# Design review: a minibinder for an archaeal Sigma 54 modulation protein / S30EA ribosomal protein

Target sequence: MEKTEQIQLKGIELLDEKEKKIADKLFDEYYTKIKRKIKNLTSLRIHIKEYNKEGKRKKYSINAETVSSGKIFKANSSDWNFAATIHDVFNKILTQAEHAYHTSDQH

Starting binder sequence: PMTVEEIEKLVESKEFKEKEKFIVKEIVKVGKEAIKNNDEEKLKKVLSLRLNIMGKTNSAGLWEILNLLRGKIMEKLEKLSQ

Every structure and outcome here is a computed prediction, not a laboratory measurement.

## Binder helices 3 and 4

Round 1 made G55N/N67F/R70N, in helices 3 and 4. The starting binder had no reliable placement on the target, so the old residues had no known partners. The takeaway was that predicted binding deteriorated. The variant could not be placed reliably either, leaving no contacts to explain the drop.

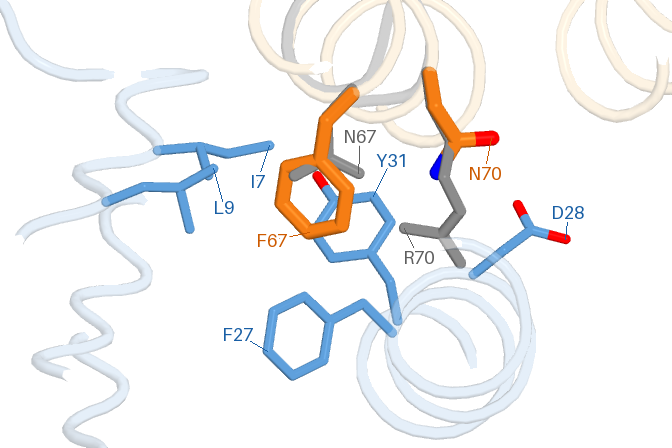
R70N and N67F near target F27, D28 and Y31, with the old binder laid onto the new pose; close-ups show old side chains in gray, new ones in orange and target residues in blue. Here and below, any dashes link polar atoms that lie close in one sampled model; a bond that most other predictions lack is treated as absent in the text.

Round 2 made K21R in helix 2 and R50M/L51A in helix 3, again at positions without known partners. The variant was predicted to engage the target less strongly than the running best, still the starting binder. Its placement remained uncertain, so the cause was unclear.

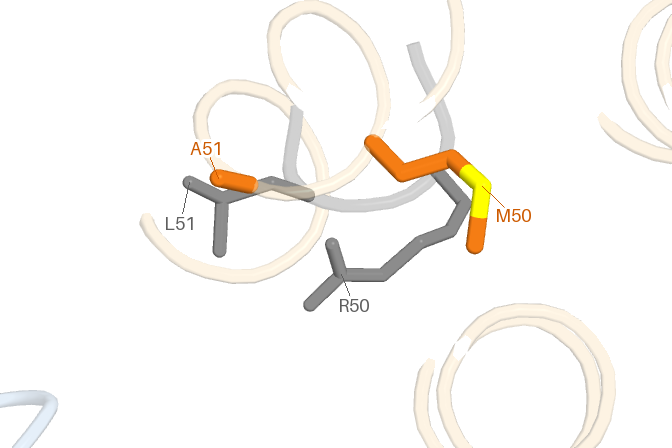
L51A and R50M, with the old binder laid onto the new pose and no target residue close enough to draw.

Round 3 made N52E in helix 3 and A60K/N67L in helix 4 of the still unplaced binder. These edits greatly boosted predicted binding and were carried forward. A defined pose emerged, in which binder K60 lay against target E5 and I7 and formed a salt bridge with E5, despite the like charge of target K35 nearby. Binder L67 rested on target D28 and Y31, while E52 found no lasting partner. Lysine probably suited its site by offering both a hydrocarbon stem and a positive tip, and leucine offered a nonpolar surface for the tyrosine ring. No edit was tested alone.

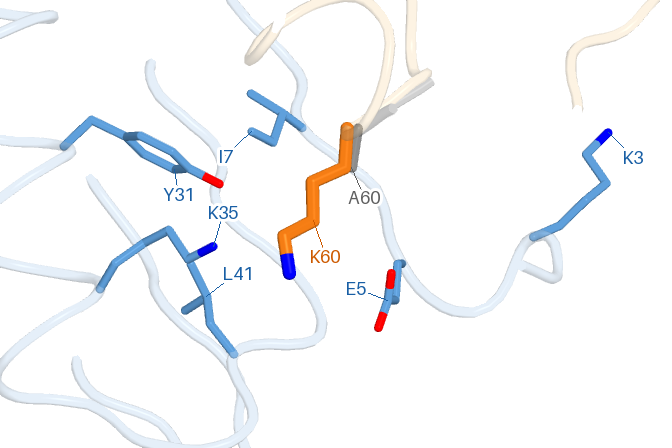
A60K among target E5, I7, Y31, K35 and L41.

## Binder helix 2 and position 51

Round 4 made K25R/V30A in helix 2 and N38K in the following loop. None of the old residues held a steady contact with the target. Here predicted binding improved, and the variant became the running best. The new residues also stayed off the target, and binder W63 lost its packing on target L9. The contacts did not explain the gain, which may have come through the binder's own fold.

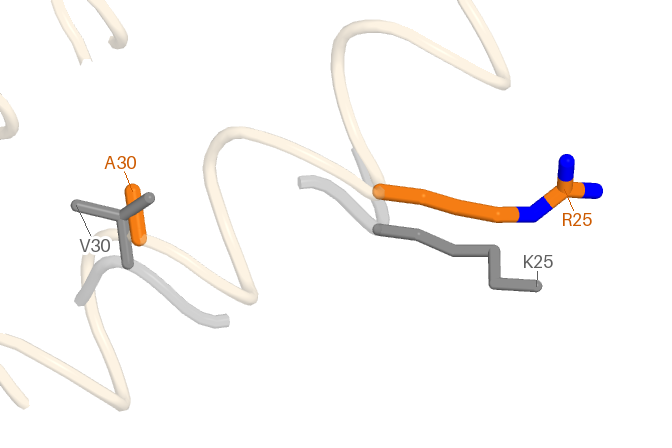
K25R and V30A, with no target residue near enough to draw.

Round 5 made P1M/N37E/L51F. Binder P1 and N37 had no regular partners, whereas L51, in helix 3, sat against target I12, K20 and D24. The variant was predicted to engage the target far less strongly than the running best. It adopted a different pose, with binder F51 on target K21 and K25, M1 grazing target E5, and E37 making no steady contact. The shift probably mattered, but it could not be traced to any one edit.

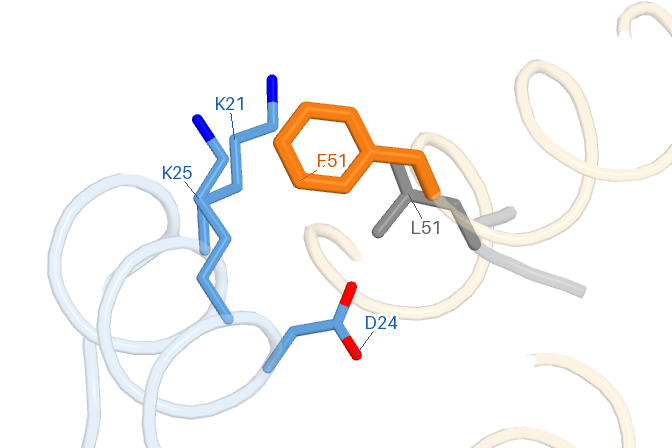
L51F beside target K21, D24 and K25, with the old binder laid onto the new pose.

## The surface around target D24 and Y31

Round 6 made L51R/L67F/R70Y. Binder L51 had rested on target I12, K20 and D24, and L67 on D28 and Y31. Binder R70 had lain along target D24 and K25, forming salt bridges with D24 and D28. In this binder, the edits sharply reduced predicted binding, and no dependable pose remained. Tyrosine could not replace arginine's charge at the aspartates, and a charged residue at 51 probably fitted poorly beside target I12.

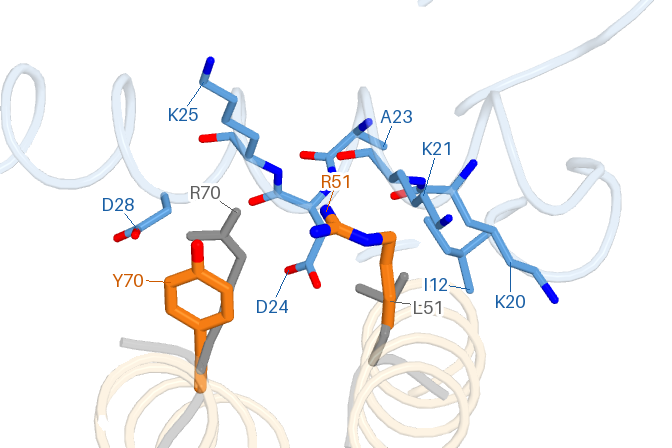
R70Y and L51R near target I12, K20, D24 and D28, with the variant laid onto the earlier pose.

Round 7 made R50I/G55K/E64N. Binder R50 had formed a salt bridge with target D24, and G55 had brushed L9 and I12. Binder E64 had packed against and hydrogen-bonded to target Y31 while pairing with K35. The takeaway was a steep fall in predicted binding. The variant had no reliable placement. The edits removed charge partners for target D24 and K35, and lysine may have crowded the space that glycine had left open.

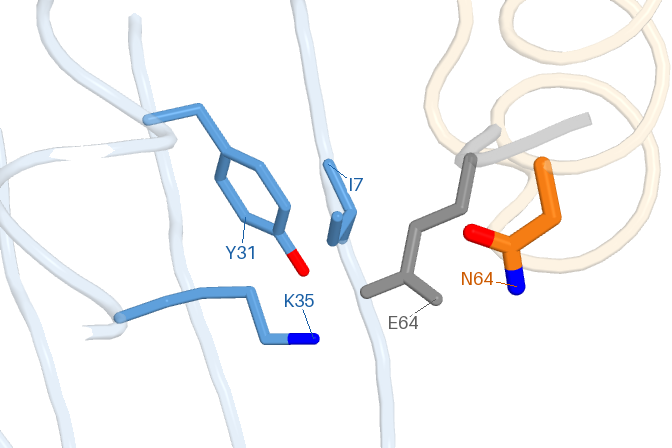
E64N near target I7, Y31 and K35, with the variant laid onto the earlier pose.

Round 8 made S48N/L51W/E64Q. Binder S48 had only skimmed target E17, while L51 lay on I12, K20 and D24, and E64 held Y31 and K35. The variant was predicted to engage the target much less strongly than the running best, and its pose was unresolved. Glutamine kept glutamate's length but lacked the charge to pair with target K35, and tryptophan may have been too bulky at 51.

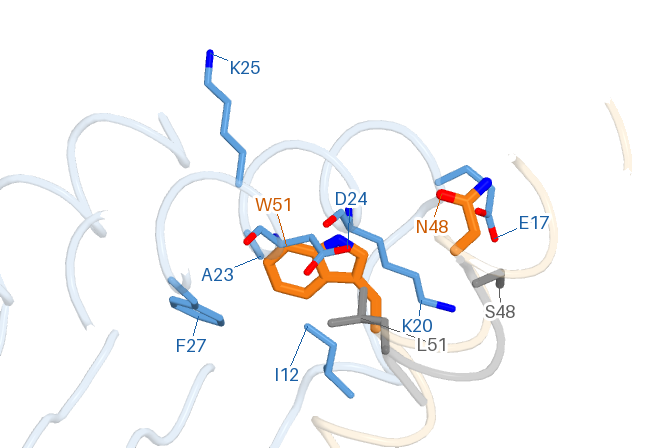
L51W and S48N near target I12, E17, K20 and D24, with the variant laid onto the earlier pose.

Round 9 made S48T/R50K/R70A. Binder S48 had lightly touched target E17, both arginines had paired with D24, and R70 had also reached K25 and D28. These edits greatly reduced predicted binding, leaving no trustworthy pose. Lysine preserved the charge at 50, but alanine gave up both charge and reach at 70. As in round 6, leaving the target's aspartates without R70 was a plausible cause.

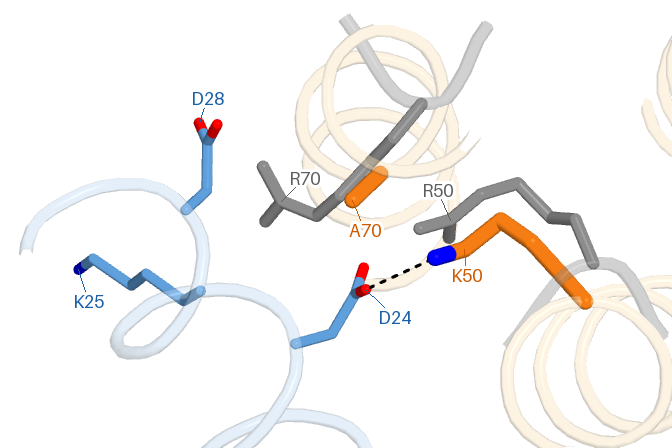
R70A and R50K facing target D24, K25 and D28.

Round 10 made M54F/N58L/E64Q. Binder M54 had grazed target L9, and E64 had engaged Y31 and K35. Binder N58, in the loop before helix 4, had hydrogen-bonded to the backbone of target strand residue I7 through both its own backbone and its side chain. Predicted binding deteriorated badly, and the variant could not be placed with confidence. Leucine's side chain cannot form hydrogen bonds, and glutamine again removed the charge at 64, so either could have contributed.

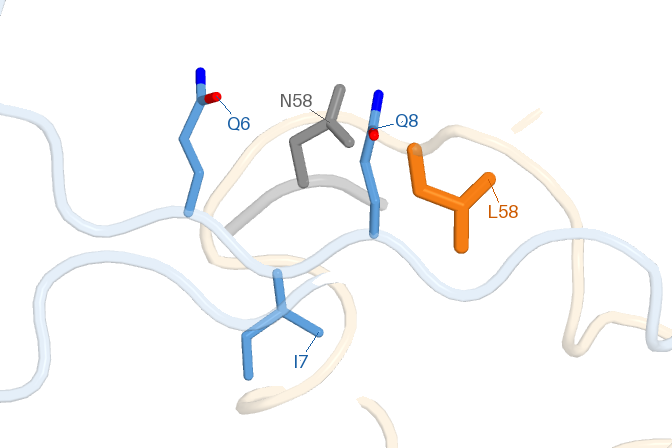
N58L beside target Q6, I7 and Q8, with the variant laid onto the earlier pose.

## Binder positions 51 and 60

Round 11 made K32I/S48A/L51F. Binder K32, in helix 2, had no steady partner, S48 had skimmed target E17, and L51 had sat on I12, K20 and D24. The variant was predicted to engage the target more strongly than the running best, and replaced it. Neither I32 nor A48 held a contact, but F51 kept leucine's partners and also reached target L9, A23 and F27. The ring apparently filled this largely nonpolar site more completely. The same edit had been part of the large loss in round 5, so its value could not be separated from the edits that accompanied it.

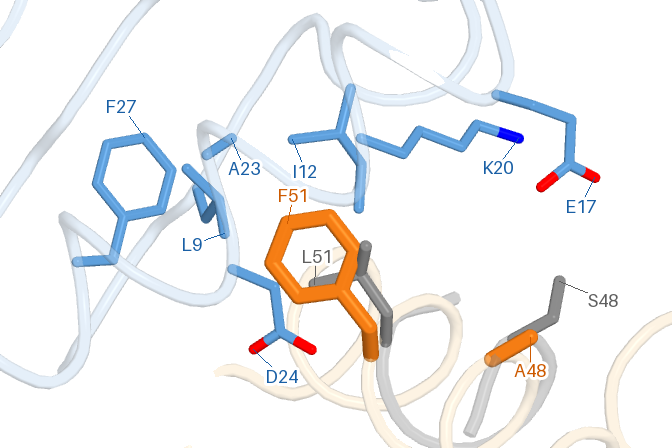
L51F and S48A with target L9, I12, E17, K20, A23, D24 and F27.

Round 12 made F51W/E52S/K60L. Binder F51 had occupied the site lined by target L9, I12 and F27, and E52 had brushed I12 and K20. Binder K60 had packed against target E5, I7, K35 and L41, with a salt bridge to E5. In this binder, the edits cut predicted binding severely. The pose changed, with W51 on target K21 and D24, S52 without a steady partner, and L60 just reaching target L9. Tryptophan may not have fitted the phenylalanine site, and leucine could not pair with target E5.

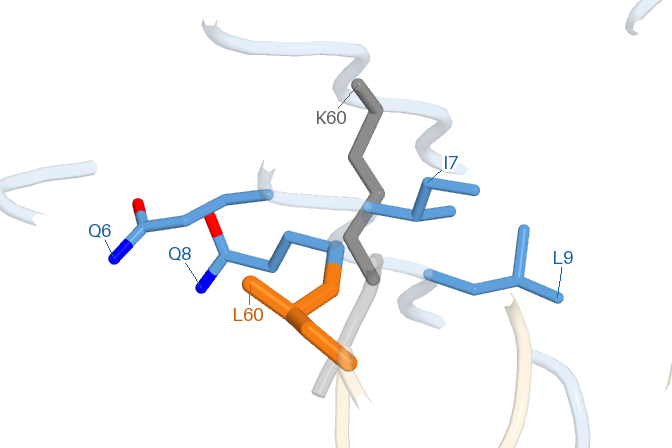
K60L near target Q6, I7, Q8 and L9, with the old binder laid onto the new pose.

Round 13 made L47K/S59G/K60R. Binder L47 and S59 had made glancing contacts with target D24 and E5, respectively, and K60 had bridged to E5 while lying on I7, K35 and L41. The takeaway was a large decline in predicted binding, with no reliable pose. Arginine retained the charge at 60, so charge there was not sufficient. Its broader tip, a loop loosened by glycine or the lost leucine could each have been responsible.

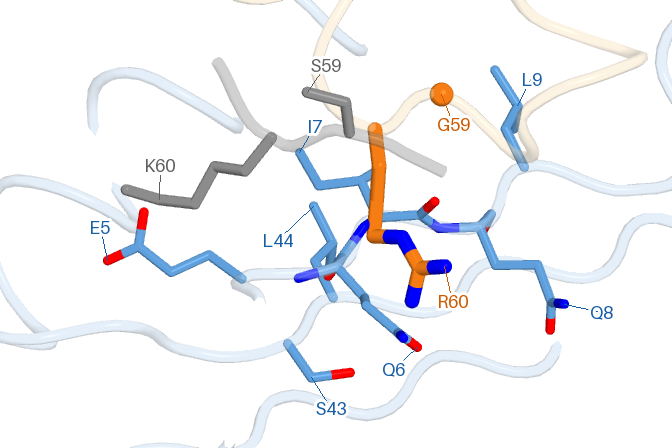
K60R and S59G near target E5, I7 and L9, with the variant laid onto the earlier pose.

Round 14 made N58S/E64R/L67I. Binder N58 had bonded backbone to backbone with target I7, E64 had held Y31 and K35, and L67 had covered D28 and Y31. The variant was predicted to engage the target far less strongly than the running best, and its placement became uncertain. Arginine at 64 probably turned attraction to target K35 into repulsion, though the other edits may also have disturbed the loop or the packing.

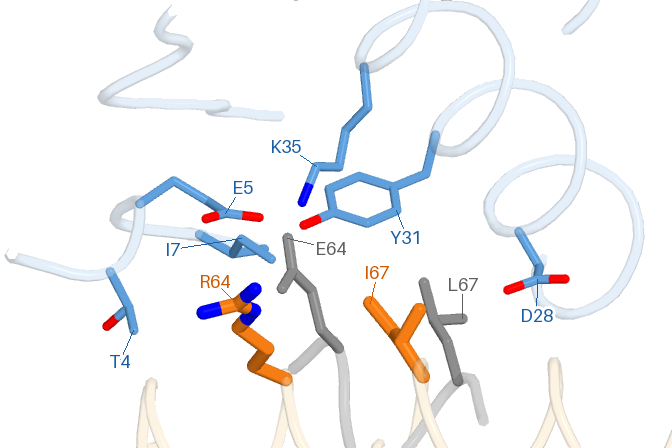
E64R and L67I near target E5, D28, Y31 and K35.

Round 15 made I53V/K60P/E64R. Binder I53 had no lasting contact, K60 had spanned target E5, I7, K35 and L41, and E64 had engaged Y31 and K35. These edits reduced predicted binding by a wide margin. Binder V53 stayed off the target, and P60 touched only E5. Binder R64 took over the salt bridge to target E5, but lost Y31 and sat near the like charge of K35. The backbone bond between binder N58 and target I7 also vanished, perhaps because proline distorted the start of helix 4.

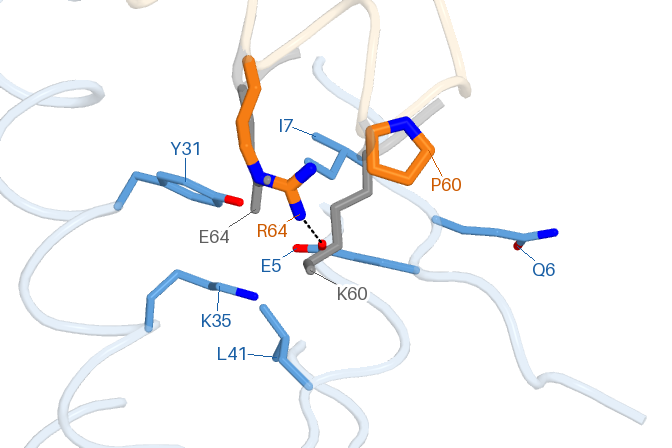
K60P and E64R among target E5, I7, Y31, K35 and L41.

Round 16 made F51H/E52D/K60W. Binder F51 had filled the site around target L9, I12 and F27, E52 had skimmed I12 and K20, and K60 had paired with E5. Predicted binding deteriorated sharply. In a different pose, H51 lay on target K21 and D24 and hydrogen-bonded to D24, while D52 approached the like charge of target E17. Binder W60 rested on target L9, K10 and I12 and bonded to the backbone of L9. These new contacts apparently did not make up for the lost nonpolar packing and salt bridge.

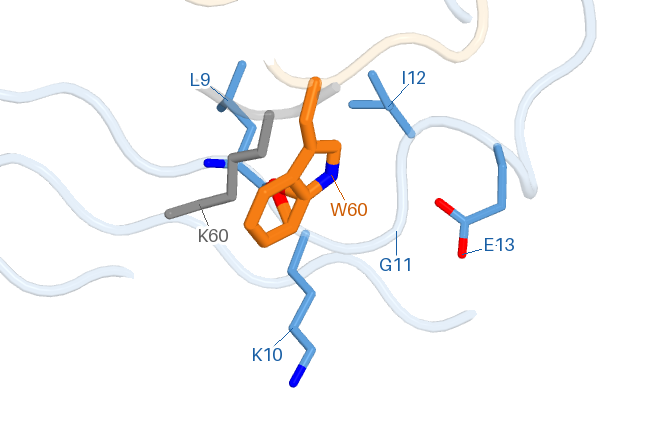
K60W beside target L9, K10 and I12, with the old binder laid onto the new pose.

## Binder helix 4 facing target Y31 and K35

Round 17 made R50W/E64K/L67P. Binder R50 had paired with target D24, E64 with K35, and both E64 and L67 had packed on Y31. The variant was predicted to engage the target much less strongly than the running best, and no dependable pose survived. Likely causes included the lost charge at 50, the reversed charge at 64 and a proline disrupting helix 4.

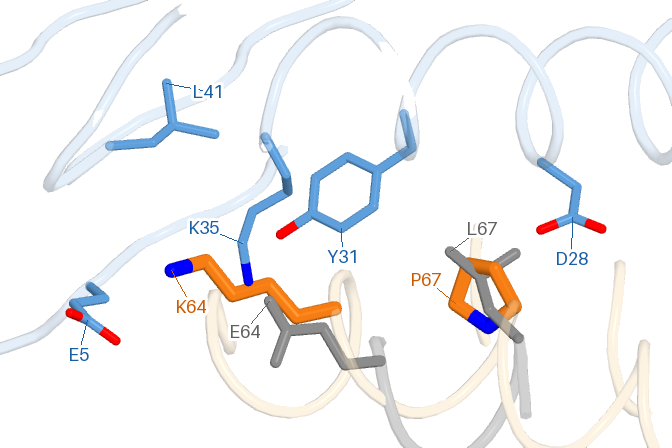
E64K and L67P near target D28, Y31 and K35, with the variant laid onto the earlier pose.

Round 18 made K60A/E64R/L67S. Binder K60 had contacted target E5, I7, K35 and L41, E64 had held Y31 and K35, and L67 had lain on D28 and Y31. In this binder, the edits greatly reduced predicted binding. Binder A60 still touched target E5 and I7. Binder R64 bridged to E5 and kept the packing and hydrogen bond with Y31, but sat close to positively charged K35. Binder S67 traded its packing for a hydrogen bond to target D28, and F51 lost target F27. The new polar contacts probably could not offset thinner packing and the missing salt bridge to K35.

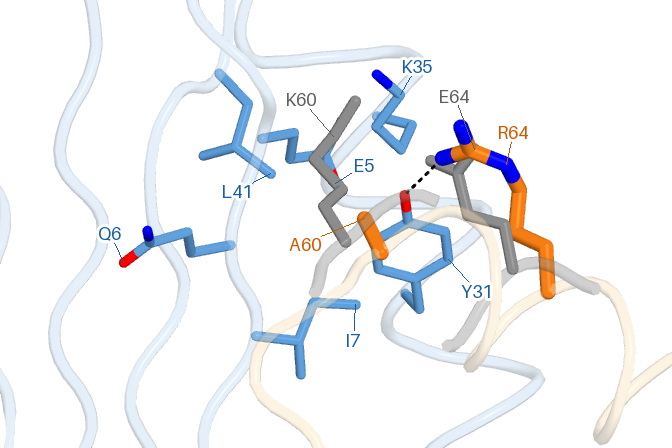
K60A and E64R among target E5, I7, Y31, K35 and L41.

## What the target wants from a binder

The best design overall came from round 11 and carried K25R/V30A/K32I/N38K/S48A/L51F/N52E/A60K/N67L. It had a confidently modelled interface and was predicted to bind far better than the start.

Final binder sequence: PMTVEEIEKLVESKEFKEKEKFIVREIVKAGIEAIKNKDEEKLKKVLALRFEIMGKTNSKGLWEILLLLRGKIMEKLEKLSQ

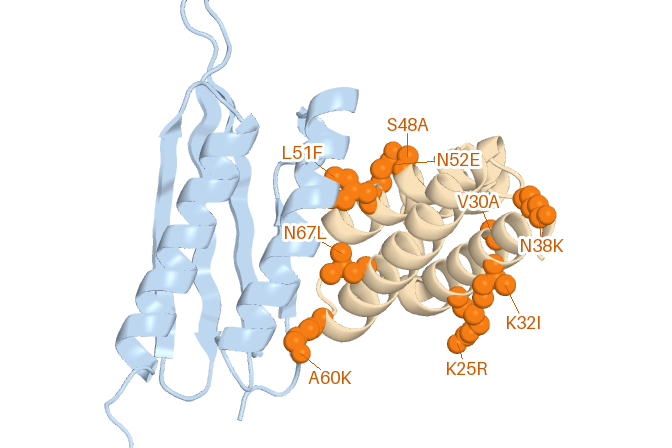
The final complex, with the target in pale blue, the binder in pale orange and side chains that differ from the start as orange spheres.

The predictions favored nonpolar packing supported by matched charges. Binder position 51 suited phenylalanine, set among target L9, I12, A23 and F27 and against K20 and D24. Binder W63 covered target I7 and Y31, though it was never varied, and L67 supplied a nonpolar side chain against D28 and Y31. Binder N58 tied the loop to the backbone of target I7.

Around that packing, the predictions favored arginines at binder 50 and 70 for target D24, with R70 also reaching D28. They favored lysine at 60, pairing with target E5 and lying along I7 and L41, and glutamate at 64, holding target Y31 and K35.

They disfavored variants with a neutral or positive residue at 64, tryptophan, histidine or arginine at 51, proline in helix 4, or replacements for R50, N58, K60, L67 or R70, even conservative ones. Because every round combined edits, these preferences were inferred from groups of changes, and none was established for a single residue alone.